Scientist: The target is a CGA synthase-related protein from Streptomyces: METRLSSVQAGLTVLAAALPDDPESQTVLGWICAHLTEVELLPGQEPGSTGAQSPDAPARVAVICDDTALAEHTERAGTAVVFVSSTGVPPTNGWPAARIRSMHRPGWLPGERHQGVHQAGTVAPPRAVRARNGRGALIRLAVPEAADPADSTRLLRTAQDALAEAADCPVFAVHLYGPGSARATGTVTALLPGATVYQDRDPAAERALSEASLLVSSPALTSVTLAQTARIPLALLPPLGAHQQRAAAVLDSAGAPLAVLGGDHARRTDEAEALRRALDAPDELAHWADAAQQAAGDDRRGAQRIARKVRQLLLAPM

The starting minibinder is: RFLDGDDKFEGGDEADYEREIEIHKEAVRLLQEIAKEVAKFASSKEEFERIMEGVRRVLLKVFE

In silico complex, binder last:
Amino acid sequence: METRLSSVQAGLTVLAAALPDDPESQTVLGWICAHLTEVELLPGQEPGSTGAQSPDAPARVAVICDDTALAEHTERAGTAVVFVSSTGVPPTNGWPAARIRSMHRPGWLPGERHQGVHQAGTVAPPRAVRARNGRGALIRLAVPEAADPADSTRLLRTAQDALAEAADCPVFAVHLYGPGSARATGTVTALLPGATVYQDRDPAAERALSEASLLVSSPALTSVTLAQTARIPLALLPPLGAHQQRAAAVLDSAGAPLAVLGGDHARRTDEAEALRRALDAPDELAHWADAAQQAAGDDRRGAQRIARKVRQLLLAPM
Amino acid sequence: RFLDGDDKFEGGDEADYEREIEIHKEAVRLLQEIAKEVAKFASSKEEFERIMEGVRRVLLKVFE
């Protein structure tokens, strides 16, 4: 009864990491990882945890969203990397070394296919939530590390003012997420004392869409998908930081039928009219996205397709 | 060079798609169970890895 290899385990571990200051990266990663229930996931959200994996038991496969430096390092260390761009476009500084390069690219985005890149289509939430008997607006606010509490105040008041002018659509919930979100909690409870506050990755935040008449969101491609599946309109808050600025630009170039909110009083009547139109045609965004995805052959199984690549690599000979 | 950059999921109804996913997940689960048994009896890390390479090659056929 001697054991010669008592400590050797064929752990089917997958390193899962996203860009720390980017809630969109974390959302896309989370939706992919929901399809990897059969493996052990090693977390990578905290400083030093993903780039310092043990040399004695490195992960065989990694799925890394947007963190090009970590992807490069991990691939060179011998782990097979599935790199995911969440933005619908190639990474700003080029693709990292990776066994597979995937792109979260919803079919409603314009432009040509990229050679040598797995275009996964839409990465969708693992469980679709349809709105029923909407009771108001759900705010989805992404707060980066550097954000000032005054930024959160300004954005929340921008949403309140626009909603008050456009329609009787009270804010019933706020989903705060991102590395700065803890600092914004006091602001939300002070400005919106009747609203339920959901933190970070709380799955109840997505389920709250069942009660929403409108999604008001920091710019994010995943927010279009959430509004589409809930069959409600979407309004965008002003962006905080470079990633949200890029997402806003991508959504603008796609021509998505959504309202854009800002703090400029000279445009407030235009914003109220946009919100009224959206609330009066609540399926418009979803119909637009459905039609574009059908034309592009995008079945909204992007998360499943990326998870399939991870399984293929777990089964691949070294 | 097993894996290519492009992925061609075959279309079909929702039930066929879900069945394919469950078959692929089961192959990964079997790999782990086989590895547990081989680890009890392999005499070295090199022997373990060699045996598991053969197992992987067989299980990978579920993606063909």

Colleague: All structures and outcomes here come from comparing computed predictions, not from measurements.

Scientist: The first round gives the binder glutamine in place of Glu14 and arginine in place of Leu31, both in helix 1. Glu14 salt-bridges target Arg301, and Leu31 rests against target Leu12 and Leu315. What happens?

Colleague: It ranks worse, with no reliable placement on the target. Putting a charge among leucines and removing a salt bridge could each hurt.

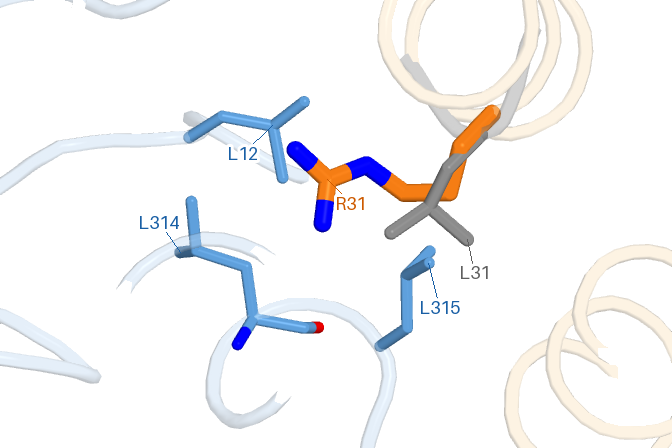
Arginine (new, orange) in place of Leu31 (old, gray), overlaid on the parent's pose, with target Leu12, Leu314 and Leu315 in blue. These views use one predicted model apiece and draw its polar contacts as dashes; the text follows the consensus of the predictions, so the two can differ.

Scientist: What about isoleucine in place of Ala27, tyrosine in place of Ser44 and tyrosine in place of Phe63? Ala27 grazes target Leu315, and loop residue Ser44 has no lasting contact. Phe63, in helix 2, meets target Arg308, Arg311, Gln312 and Leu315.

Colleague: Predicted binding is far weaker, and the pose is uncertain. Extra bulk or a hydroxyl near target Leu315 may fit poorly, but no swap can be singled out.

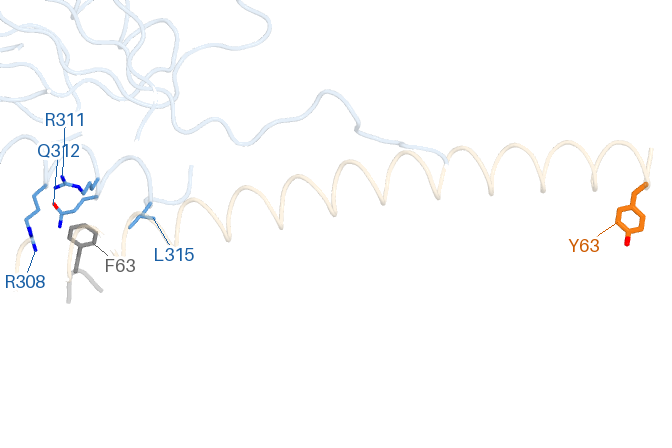
Tyrosine in place of Phe63, overlaid on the parent's pose, with target Arg308, Arg311, Gln312 and Leu315.

Scientist: Next come leucine in place of Phe2, histidine in place of Glu20 and arginine in place of Lys25. Phe2, in the opening loop, has no regular partner. In helix 1, Glu20 brushes target Arg308, while Lys25 lies against target Glu38 and Arg311.

Colleague: That ranks better and becomes the parent sequence. Arg25 adds a salt bridge to target Glu38 and a hydrogen bond to target Thr37. The pose shifts, and binder Leu2, Leu3 and Asp4 form backbone hydrogen bonds with target Gln312, though binder Asp7 leaves target His118. Either set of new bonds might explain the gain.

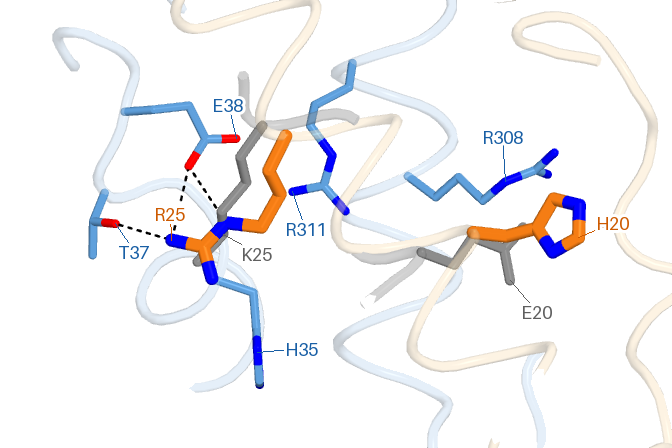
Arginine in place of Lys25 and histidine in place of Glu20, with target Thr37, Glu38, Arg308 and Arg311.

Scientist: Now take serine in place of Leu3, aspartate in place of Glu18 and tryptophan in place of that Arg25. Leu3 touches target Gln312, and Glu18 pairs with target Arg301.

Colleague: The design ranks far worse, and no dependable pose emerges. Tryptophan cannot keep arginine's salt bridge, though the smaller side chains at the other positions may also contribute.

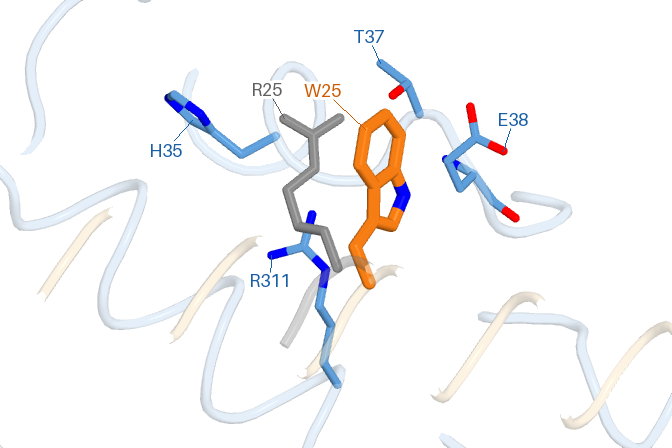
Tryptophan in place of Arg25, with target His35, Thr37, Glu38 and Arg311.

Scientist: And glutamine in place of His24 alone? That helix 1 histidine sits against target Arg308, Arg311 and Gln312.

Colleague: Predicted binding is stronger, so the swap is kept. Gln24 hydrogen-bonds to target Arg311 and the backbone of target Arg308. Its flexible, neutral amide can both donate and accept hydrogen bonds, and probably reaches partners the ring cannot.

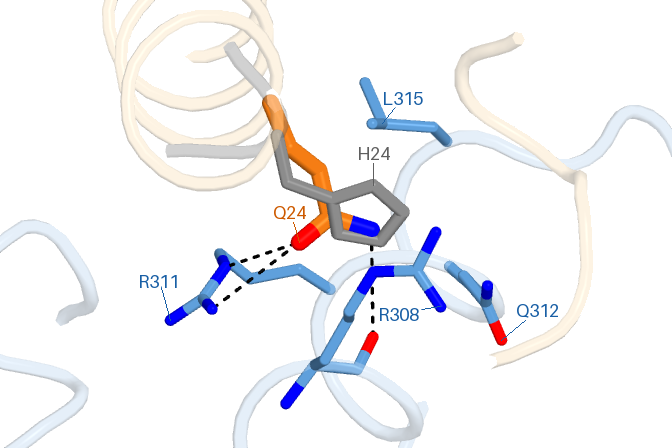
Glutamine in place of His24, with target Arg308, Arg311, Gln312 and Leu315.

Scientist: How about asparagine in place of Asp6, proline in place of Glu18 and tryptophan in place of Arg29? Loop residue Asp6 bonds to target His118 and Arg308, Glu18 pairs with target Arg301, and Arg29 leans on target Glu38.

Colleague: This round ranks worse. Asn6 makes a backbone hydrogen bond with target Arg308, Pro18 has no stable contact, and Trp29 hardly reaches target Glu38. Losing salt bridges to this arginine-rich surface is a plausible cause.

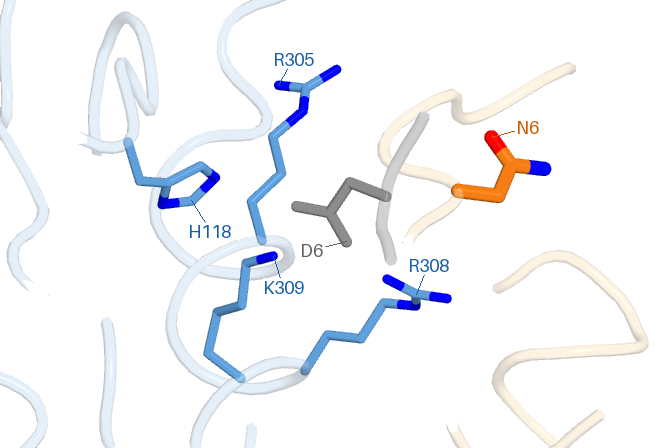
Asparagine in place of Asp6, with target His118, Arg305, Arg308 and Lys309.

Scientist: What does proline in place of Arg25 do? In the parent sequence, that arginine bonds to target Thr37, Glu38 and the His35 backbone, and lies beside target Arg311.

Colleague: It makes predicted binding far weaker. Pro25 touches only target Arg311. The polar bonds are gone, and proline may also distort the helix.

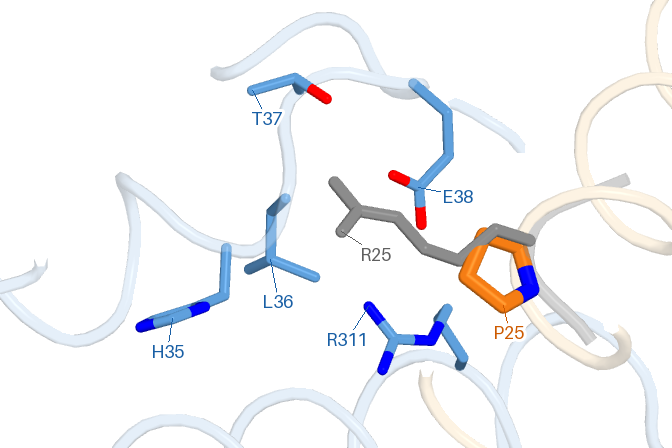
Proline in place of Arg25, with target His35, Thr37, Glu38 and Arg311.

Scientist: And tyrosine in place of the same Arg25?

Colleague: Far worse is how that ranks too. Tyr25 rests on target Glu38 without arginine's bonds, and binder Arg29 loses contact there. Tyrosine fits helices better than proline, so the missing bonds look like the shared problem.

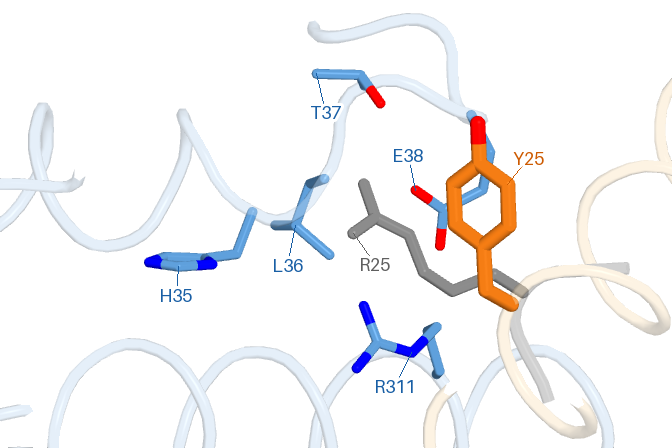
Tyrosine in place of Arg25, with target His35, Thr37, Glu38 and Arg311.

Scientist: Then proline in place of Glu14, with glutamate in place of His20? Glu14 salt-bridges target Arg301, while His20 has no consistent partner.

Colleague: The pair ranks better, and both enter the parent sequence. Pro14 only skims target Arg301, and the restored Glu20 makes no lasting contact, so the contacts don't explain it. Proline might suit this early part of helix 1, or glutamate the positive surface nearby.

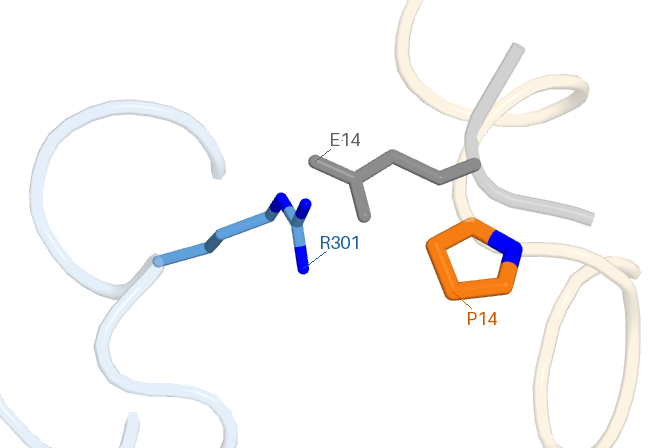
Proline in place of Glu14, with target Arg301.

Scientist: Consider asparagine in place of Arg25 and valine in place of Glu53. Arg25 still has its network around target Glu38. Glu53, in helix 2, salt-bridges target Arg60, touches target Pro317 and bonds to the backbone of target Met318.

Colleague: Predicted binding becomes much weaker. Asn25 just hydrogen-bonds to target Arg311, and Val53 just touches target Met318. Each swap removes a salt bridge, so either could be responsible.

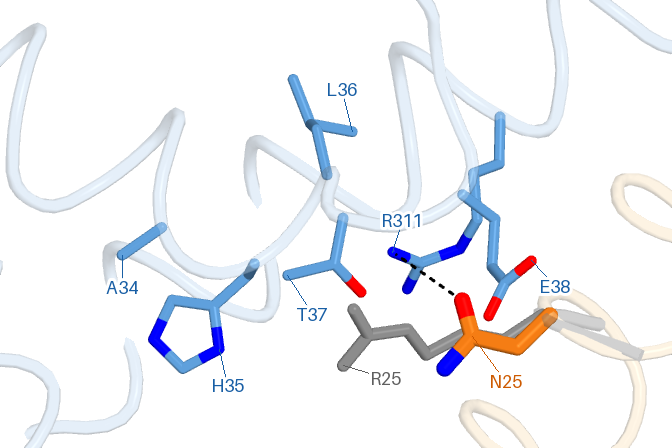
Asparagine in place of Arg25, with target His35, Thr37, Glu38 and Arg311.

Scientist: What if that network gets lysine in place of Arg25, with nothing else changed?

Colleague: It ranks worse. Lys25 stays against target Glu38 and Arg311 but lacks the hydrogen bonds and salt bridge. Charge alone seems insufficient, probably because arginine's broad guanidinium group can engage several partners at once.

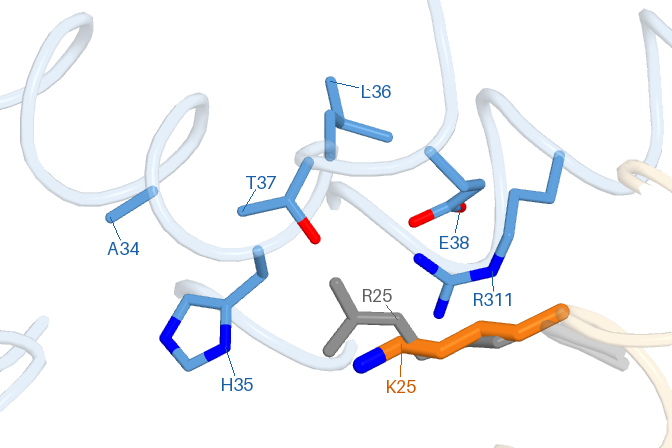
Lysine in place of Arg25, with target His35, Thr37, Glu38 and Arg311.

Scientist: Next are tyrosine in place of Arg1, glutamate in place of Gln24 and isoleucine in place of Ala39. Arg1 grazes target Arg308, Gln24 bonds to target Arg308 and Arg311, and Ala39 brushes target Thr3 and Leu5.

Colleague: Together they rank far worse. Tyr1 finds no steady partner, Ile39 meets target Leu5, and Glu24 salt-bridges target Arg308 and hydrogen-bonds to target Gln312. But the pose shifts, and binder Asp4 loses its backbone bonds to those same residues. Such losses may outweigh the new charge pairing.

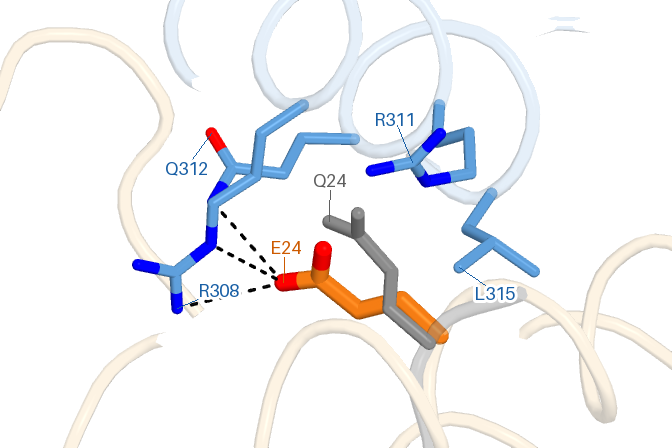
Glutamate in place of Gln24, with target Arg308, Arg311, Gln312 and Leu315.

Scientist: And aspartate in place of Ala35, with isoleucine in place of Glu49? Ala35, in helix 1, has no regular contact, and Glu49, in helix 2, scarcely reaches target Ala10 and Arg60.

Colleague: Modelled binding is far weaker. Asp35 presses on target Leu12, and Ile49 holds no contact. The binder shifts, losing Asp4's backbone bonds and Asp6's bond to target His118. A carboxylate against leucine is probably unfavorable, though its effect isn't isolated.

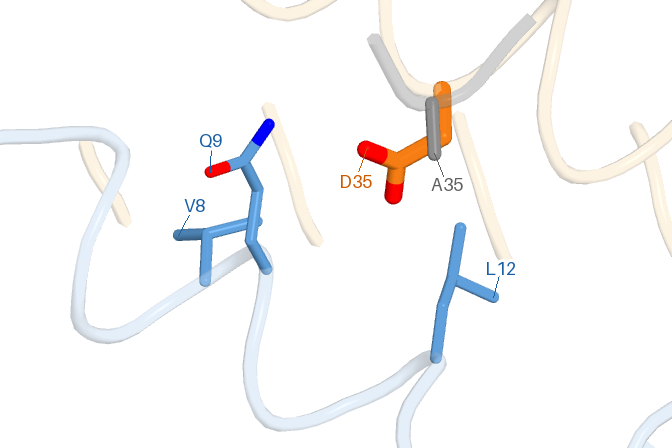
Aspartate in place of Ala35, with target Val8, Gln9 and Leu12.

Scientist: What about glutamate in place of Arg56? This helix 2 arginine lies against target Leu315, Pro317 and the like-charged Arg60, and hydrogen-bonds to the backbone of target Leu314.

Colleague: It ranks far worse, with no trustworthy pose. Glutamate is shorter and cannot donate that hydrogen bond, so arginine's reach and bonding likely matter more than the nearby repulsion.

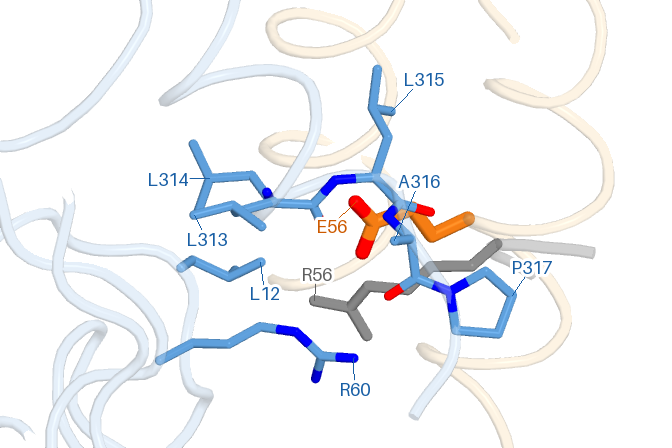
Glutamate in place of Arg56, overlaid on the parent's pose, with target Arg60, Leu314, Leu315 and Pro317.

Scientist: Which design is best overall?

Colleague: The one carrying leucine in place of Phe2, proline in place of Glu14, glutamine in place of His24 and arginine in place of Lys25. It ranks far better than the start, with a confidently predicted interface: RLLDGDDKFEGGDPADYEREIEIQREAVRLLQEIAKEVAKFASSKEEFERIMEGVRRVLLKVFE

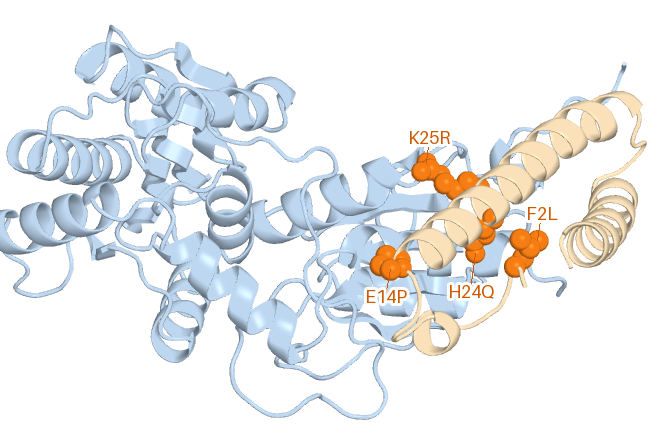
The final complex, with the target pale blue, the binder pale orange and side chains that differ from the start as orange spheres.

Scientist: So what does this target want from a binder?

Colleague: Single swaps show that the predictions favor binder Arg25 bonding around target Glu38, neutral Gln24 beside target Arg308 and Arg311, and Arg56 reaching the backbone of target Leu314. Less directly, they favor acidic binder residues at 6, 18 and 53 facing target arginines, nonpolar ones such as Val28 and Leu31 against target Leu315 and Leu12, and an opening loop bonded to target Gln312. They argue against replacing Arg25, putting charges beside target Leu12, or trading established hydrogen bonds for a simple charge match.